# Interface edits in a minibinder against ribosome-binding factor A

The binder covers a long surface on ribosome-binding factor A from Flavobacteriales, running from a helix near the N-terminus, across exposed β-strands, to a C-terminal helix and the loop that follows it. It is a 66-residue minibinder made of two helices joined by a loop. All structures and binding outcomes described here come from computation rather than experiment.

Target sequence: MDSQRQKKVSTLIKKDIGVIIDSFLRNRVFKGVLVSVTKVKTTSDLSQSKVFLSVFPSGKTTELLSFLVKNKFEIKRKFISLVRGQLRVMPEINFLIDDSLDYIEKIENVIKNGGENPIKK

Starting binder sequence: SPELRARLFAELQRKYDEYRRAFGAFADFVKNTPAGSDVDEFVRLFDAYNQAREDLDGAGDRFAAQ

In the starting design, binder Phe9, Leu12, Gln13 and Tyr16 gather around Ile111 of the target's C-terminal helix. The binder's loop lies by target Ser23 and Arg26, and its second helix returns across target Ser36 and Val37 toward Tyr103 and Ile119. Each candidate is made from, and compared with, the reference: the best design so far, initially the starting design.

## 1. Y16L

Of the reference and the Y16L candidate, the better predicted binder is the reference, by a wide margin. Tyr16, in the binder's first helix, hydrogen-bonds to target Glu108 and rests against both that residue and Ile111. Leucine lacks the hydroxyl and the reach of the ring, and either loss could matter. The candidate cannot be placed reliably on the target, so its contacts are unknown.

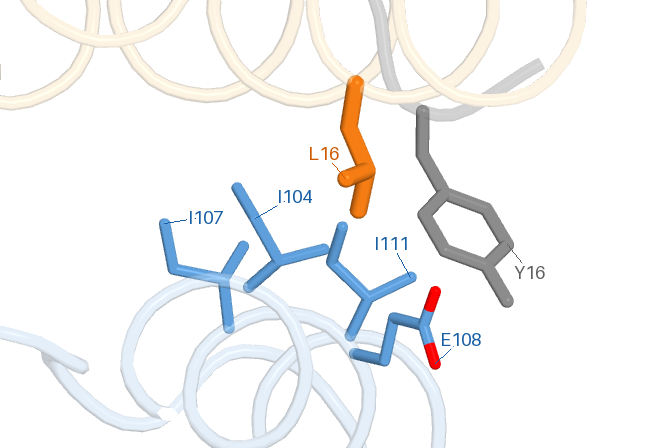
The Y16L site, with the old side chain in gray, the new one in orange, and target Ile104, Ile107, Glu108 and Ile111 in blue. These views use one predicted model apiece and draw its polar contacts as dashes; only those that persist from model to model count as bonds in the text.

## 2. F9T

The model indicates that F9T greatly weakens the interface. Phe9, in the binder's first helix, covers target Ile111, Gly114 and Gly115, where the C-terminal helix gives way to a loop. Glycines leave the backbone accessible to a flat ring, and the small, polar threonine probably cannot cover the same area. No dependable binding mode emerges.

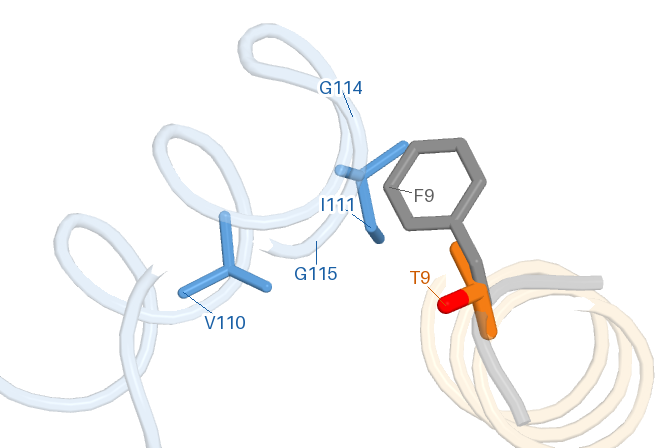
F9T beside target Val110, Ile111, Gly114 and Gly115.

## 3. Q13L/L56D/F63Y

Modeling suggests that, with Q13L/L56D/F63Y, the binder loses much of its affinity. In the reference, binder Gln13 touches target Ile111. On the binder's second helix, Leu56 sits against target Ile104 and Ile107, and Phe63 against target Val110, Gly115 and Ile119. Burying an aspartate between two isoleucines is a plausible cause of the loss, but the edits come together and the candidate's position is uncertain.

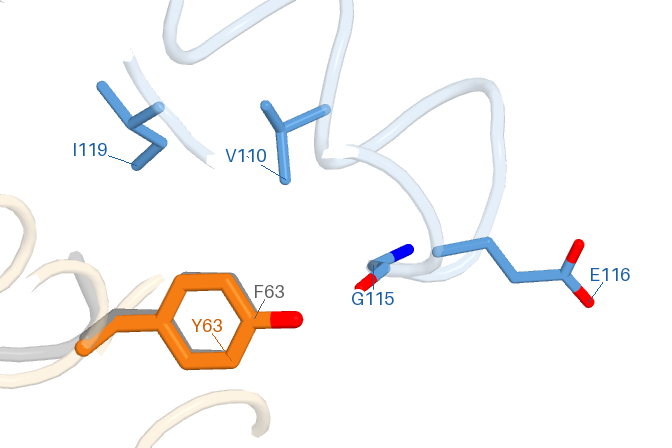
F63Y near target Val110, Gly115, Glu116 and Ile119, with the candidate laid onto the reference pose.

## 4. F26L/A35M/R53K

Following F26L/A35M/R53K, predicted binding is reduced. Binder position 26, in the first helix, trades target Leu34 for Phe56, while loop position 35 moves from target Ser23 and Arg26 to Lys31 and Gly32. In the second helix, Lys53 keeps the arginine's hydrogen bond to target Ser54 and its contact with Ile104, but loses Ser100 and Leu101.

Binder Phe46 picks up target Leu34, whereas binder Val30 parts from both Leu34 and Arg26, giving up a backbone hydrogen bond. The loop end of the binder seems to seat differently, though no single edit can be blamed.

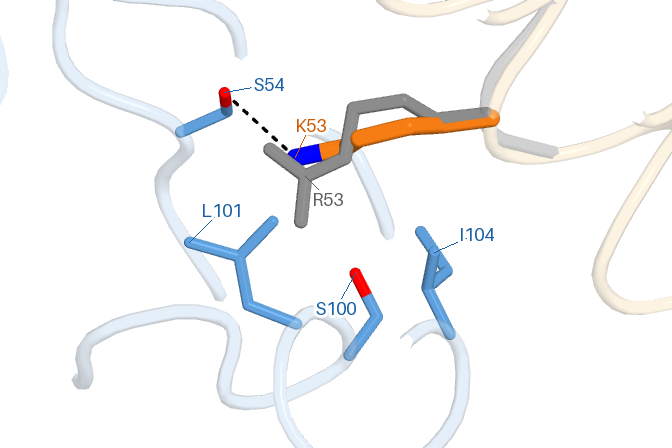
R53K among target Ser54, Ser100, Leu101 and Ile104, with the old binder laid onto the new pose.

## 5. F9S/F46W/D61Q

With F9S/F46W/D61Q, the binder is expected to bind far less tightly, and the modeled complex is too uncertain to interpret. Serine removes the Phe9 ring. In the second helix, tryptophan adds bulk where Phe46 meets target Ser36 and Val37, and glutamine neutralizes Asp61, which hydrogen-bonds to target Tyr103 and forms a salt bridge with Lys121. Given the F9T result, the serine alone might suffice, so little can be concluded about the other edits.

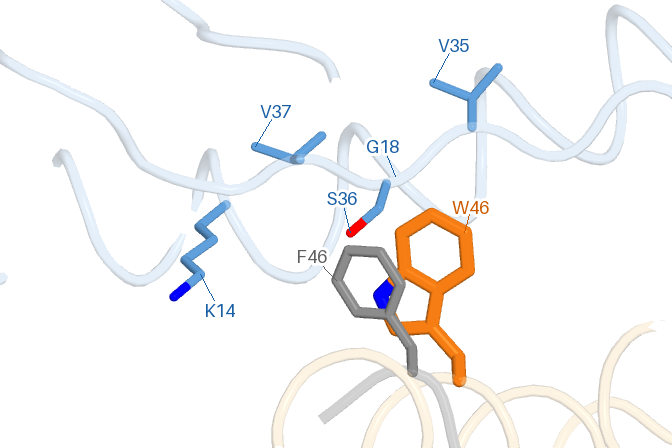
F46W with target Lys14, Gly18, Val35, Ser36 and Val37.

## 6. F9L

Between the reference and the F9L candidate, the prediction strongly favors the reference. Leucine keeps binder position 9 hydrophobic, yet the candidate finds no well-defined place on the target. Together with the threonine and serine candidates, this suggests that the patch formed by target Ile111, Gly114 and Gly115 needs the size or flat face of a ring.

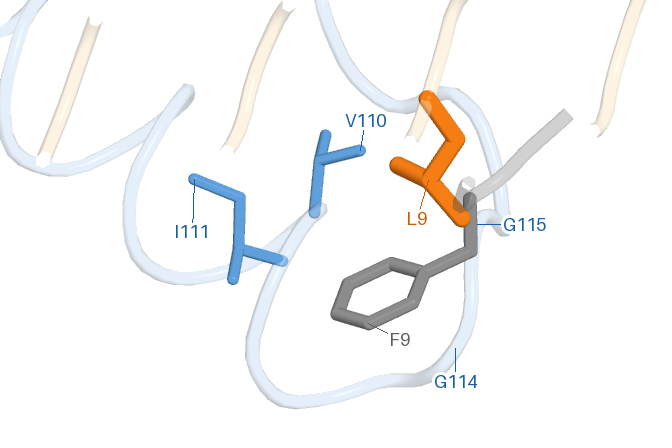
F9L next to target Val110, Ile111, Gly114 and Gly115.

## 7. A35V/V39P/R53K

According to the model, A35V/V39P/R53K severely weakens the interface. In the reference, binder Ala35 lies against target Ser23 and Arg26, Val39 against target Val19, and Arg53 hydrogen-bonds to target Ser54 and Ser100. Proline near the start of the second helix and a branched residue in the loop could alter the turn, while lysine offers fewer hydrogen-bond donors than arginine. Without a trustworthy structure or separate edits, these explanations remain open.

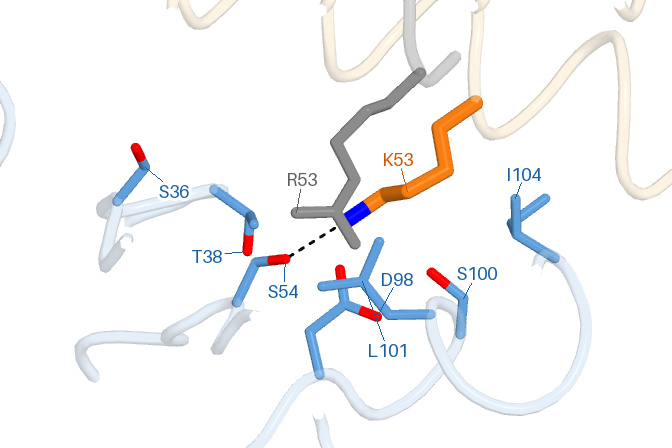
R53K with nearby target residues, including Thr38, Ser54, Ser100 and Ile104.

## 8. L12V

Modeling suggests a large loss of affinity upon L12V. Leu12, in the binder's first helix, fits against target Ile107 and Ile111. Valine is shorter and less suited to a helix, so it may leave a gap or unsettle this segment. The candidate's placement is too doubtful to show which.

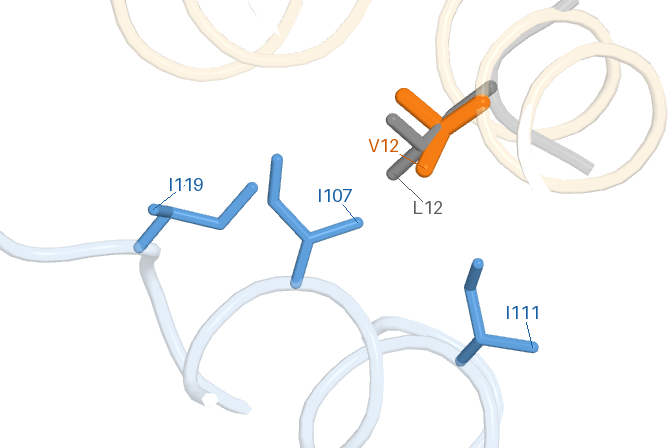
L12V near target Ile107, Ile111 and Ile119, with the candidate laid onto the reference pose.

## 9. A35Q/R53M/D57I

Following A35Q/R53M/D57I, predicted binding is essentially unaltered, and the starting design remains the reference. Binder Gln35 keeps target Ser23 but not Arg26. Met53 retains only target Ile104, giving up the arginine's hydrogen bonds, while Ile57 adds target Ser100 to the existing Tyr103 contact. Binder Val30 and Val39 also lose target Leu34 and Val19, respectively. Either the lost contacts contribute little, or a gain at position 57 offsets them.

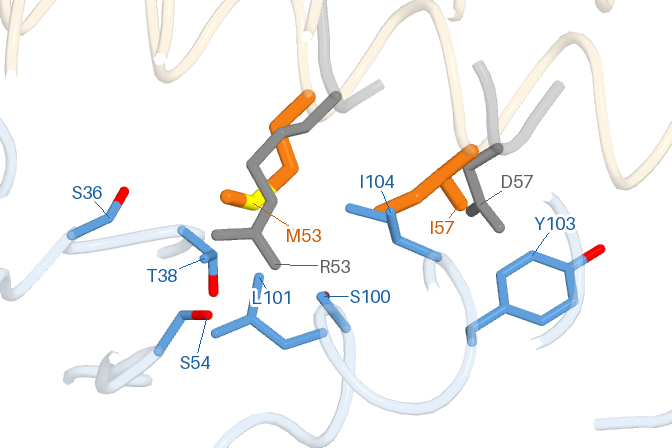
R53M and D57I with target residues including Ser54, Ser100, Tyr103 and Ile104.

## 10. D57V

With D57V, the binder is expected to bind more tightly, and this candidate becomes the reference. Position 57, in the binder's second helix, lies against target Tyr103 both before and after the edit. The gain therefore probably reflects the character of the contact: valine offers the ring a nonpolar surface and avoids the cost of partly stripping water from a carboxylate.

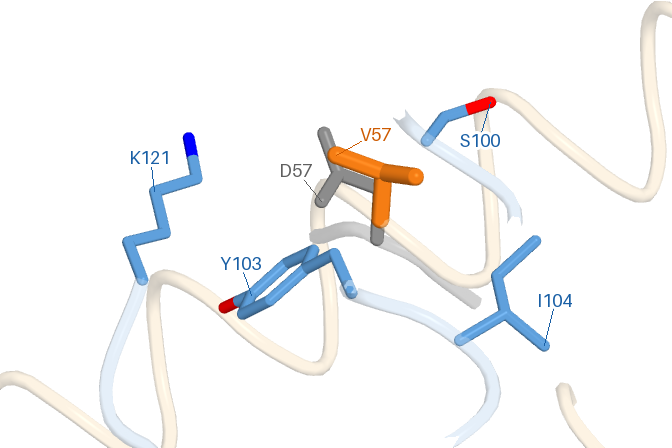
D57V with target Ser100, Tyr103, Ile104 and Lys121.

## 11. Y19F/R53M/F63Y

Of the reference and the Y19F/R53M/F63Y candidate, the better predicted binder is the candidate, and all three edits are carried forward. Phe19, in the binder's first helix, keeps target Ile104 and adds Leu101. Arg53, which in the D57V background touches target Thr38 and hydrogen-bonds to Ser100, gives way to a methionine lying along target Ser54, Ser100, Leu101 and Ile104. Binder Tyr63 keeps target Ile119 and exchanges packing against Val110 and Gly115 for a hydrogen bond to the Gly115 backbone.

Elsewhere, binder Val57 gains target Ile104 and binder Phe9 loses target Val110. A more continuous nonpolar cover over Leu101 and Ile104 may explain the improvement, as may the new hydrogen bond; their shares cannot be separated.

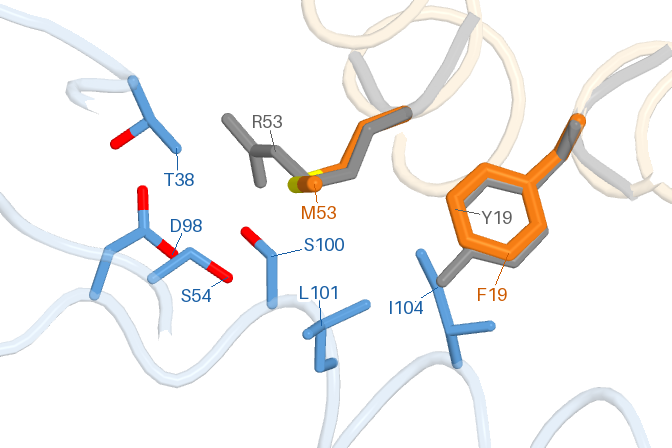
R53M and Y19F with target Thr38, Ser54, Asp98, Ser100, Leu101 and Ile104.

## 12. Y49K

The model indicates that Y49K weakens the interface sharply. Tyr49, in the binder's second helix, rests on the target strand at Ser36, and lysine hydrogen-bonds to that serine instead. However, binder Phe19, Val30 and Phe46 lose their contacts with target Leu101, Leu34 and Ser36, respectively. The ring appears to support the surrounding packing in a way that a flexible, charged side chain does not.

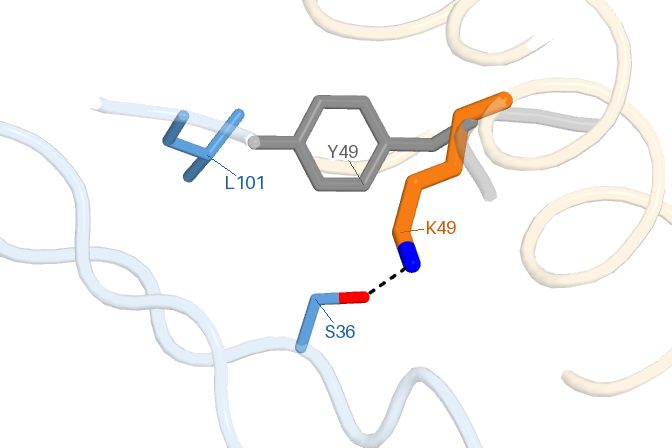
Y49K beside target Ser36 and Leu101.

## 13. R5K

Modeling suggests that the binder retains its affinity upon R5K, and the reference is unchanged. Arg5, near the start of the binder's first helix, only grazes target Gly115, and lysine makes no persistent contact. A charge-preserving exchange at the rim plausibly has little to disturb.

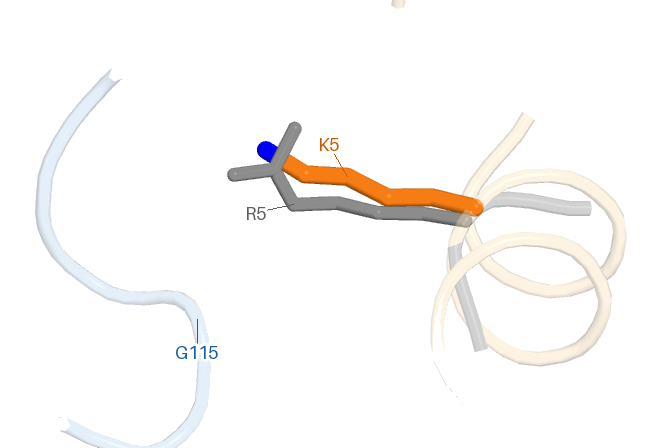
R5K near target Gly115.

## 14. F23G

Following F23G, computed binding is reduced. Phe23, in the binder's first helix, spans Leu34 and Phe56 on the target's strands. Glycine scarcely reaches Leu34, and binder Met53 also loses target Leu101. The likely cost is an uncovered hydrophobic patch, perhaps compounded by glycine's tendency to loosen a helix.

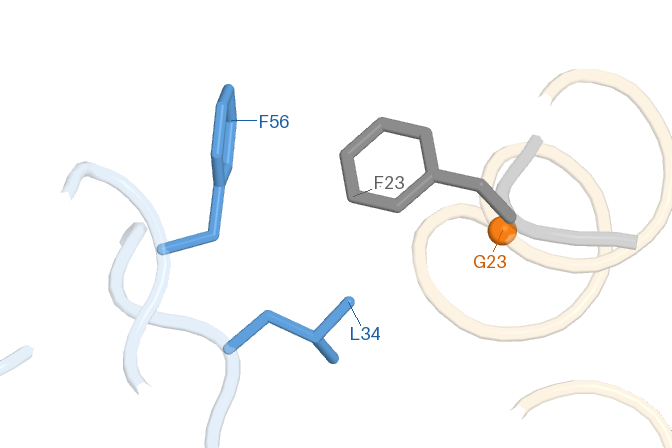
F23G opposite target Leu34 and Phe56.

## 15. F46M

With F46M, tighter binding is expected, and the edit joins the reference. Met46, in the binder's second helix, keeps the phenylalanine's contacts with target Ser36 and Val37 and also reaches Lys14. Binder Asp47 now forms a salt bridge with that lysine, and binder Asn50 touches target Thr38. Removing the rigid ring may let the neighboring residues settle against the target, so the benefit need not come from methionine's own contacts.

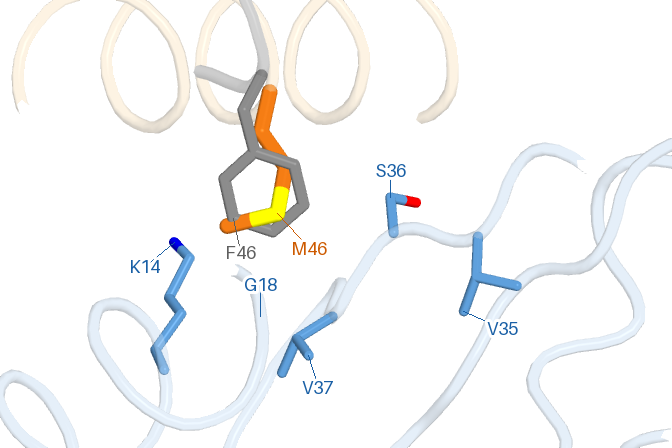
F46M with target Lys14, Gly18, Val35, Ser36 and Val37.

## 16. A35G/V57F/Y63F

Between the reference and the A35G/V57F/Y63F candidate, the reference is predicted to bind better. In the binder's loop, Ala35 rests on target Ser23, whereas glycine only brushes that helix. Binder Phe57 adds target Ser100 to Tyr103 and Ile104. Binder Phe63 loses the hydrogen bond to target Gly115 but packs against it and, like binder Phe9, regains target Val110.

Meanwhile, binder Phe19 and Met53 both lose target Leu101, and Met53 also leaves target Ser54. The larger ring at position 57 may disturb this cluster, although the lost hydrogen bond or a looser loop could equally contribute.

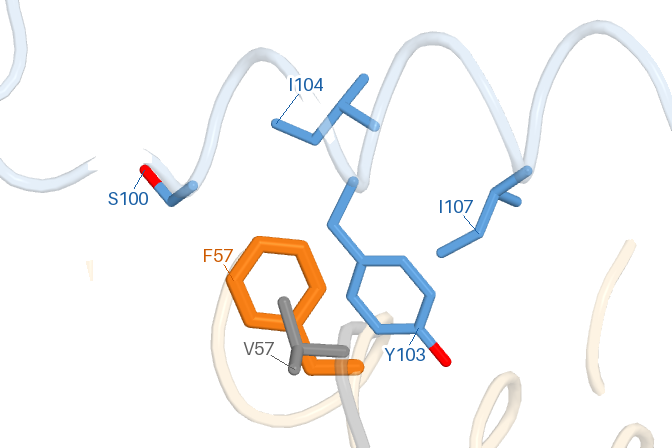
V57F with target Ser100, Tyr103, Ile104 and Ile107.

## 17. R20H/V39D/M46S

In the model, R20H/V39D/M46S leaves the interface about as strong as before, and the edits are not carried forward. Arg20, in the binder's first helix, makes only marginal contact with target Glu108, and histidine makes none that persists. Binder Asp39 touches target Val19 as valine does. Ser46 gives up the methionine's contacts with target Lys14, Ser36 and Val37, so contacts alone do not explain the tolerance. The result fits the idea that position 46 benefits mainly from losing its ring, though compensation by the other edits is possible.

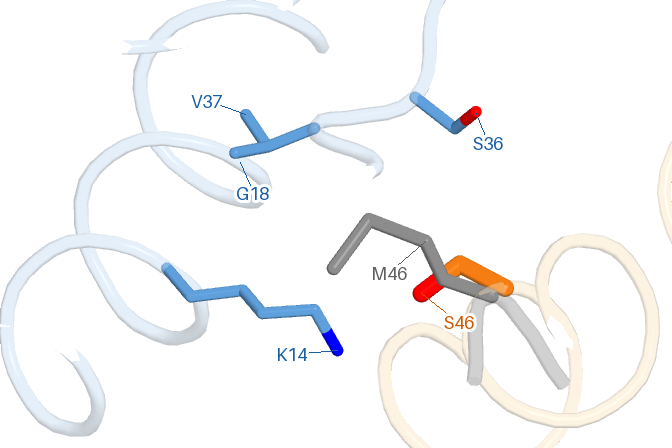
M46S with target Lys14, Gly18, Ser36 and Val37.

## Final design

The best design is candidate 15, which carries Y19F/F46M/R53M/D57V/F63Y. It is predicted to bind far better than the starting design, and its interface is modeled with confidence.

Final binder sequence: SPELRARLFAELQRKYDEFRRAFGAFADFVKNTPAGSDVDEFVRLMDAYNQAMEDLVGAGDRYAAQ

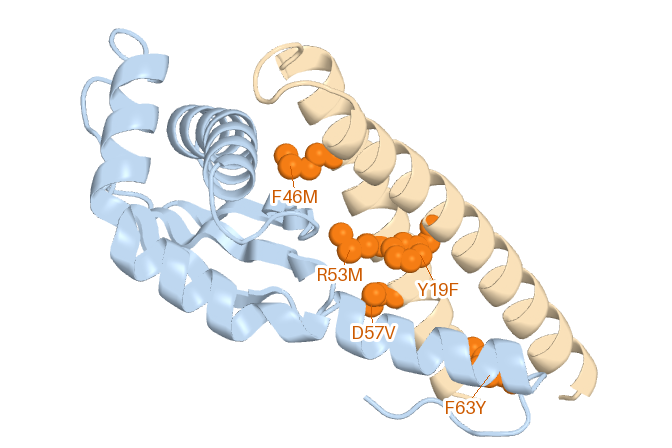
The final complex, with the target in pale blue, the binder in pale orange, and the side chains that differ from the start as orange spheres.

## What the predictions favor against this target

Along the target's C-terminal helix, the predictions favor large, closely fitting side chains. Binder Phe9, Leu12 and Tyr16 surround target Ile111, and even a smaller hydrophobic replacement is very costly at each. Over the target's strands, they favor rings at binder positions 23 and 49, facing Leu34 and Phe56, and Ser36, respectively.

Around target Leu101, Tyr103 and Ile104, nonpolar side chains are preferred. Binder Val57 is supported by a single edit, whereas Phe19 and Met53 are supported only jointly with Tyr63, which hydrogen-bonds to the target's Gly115 backbone. At binder position 46, methionine is favored over phenylalanine, with binder Asp47 pairing with target Lys14, and serine is tolerated in combination. The hydrogen bonds from binder Asn50 to the target strand, and from the binder backbone to target Arg26 and Tyr103, appear in both the starting and final designs but are not tested in isolation.

Binder positions 5 and 20 appear permissive, and position 39 accepts aspartate alongside other edits. The predictions argue against trimming the side chains at positions 9, 12, 16 and 23, or exchanging Tyr49 for lysine. Less certainly, because the evidence comes from combined edits, they also disfavor a charge at position 56, proline at 39, lysine at 53 and a bulky ring at 57.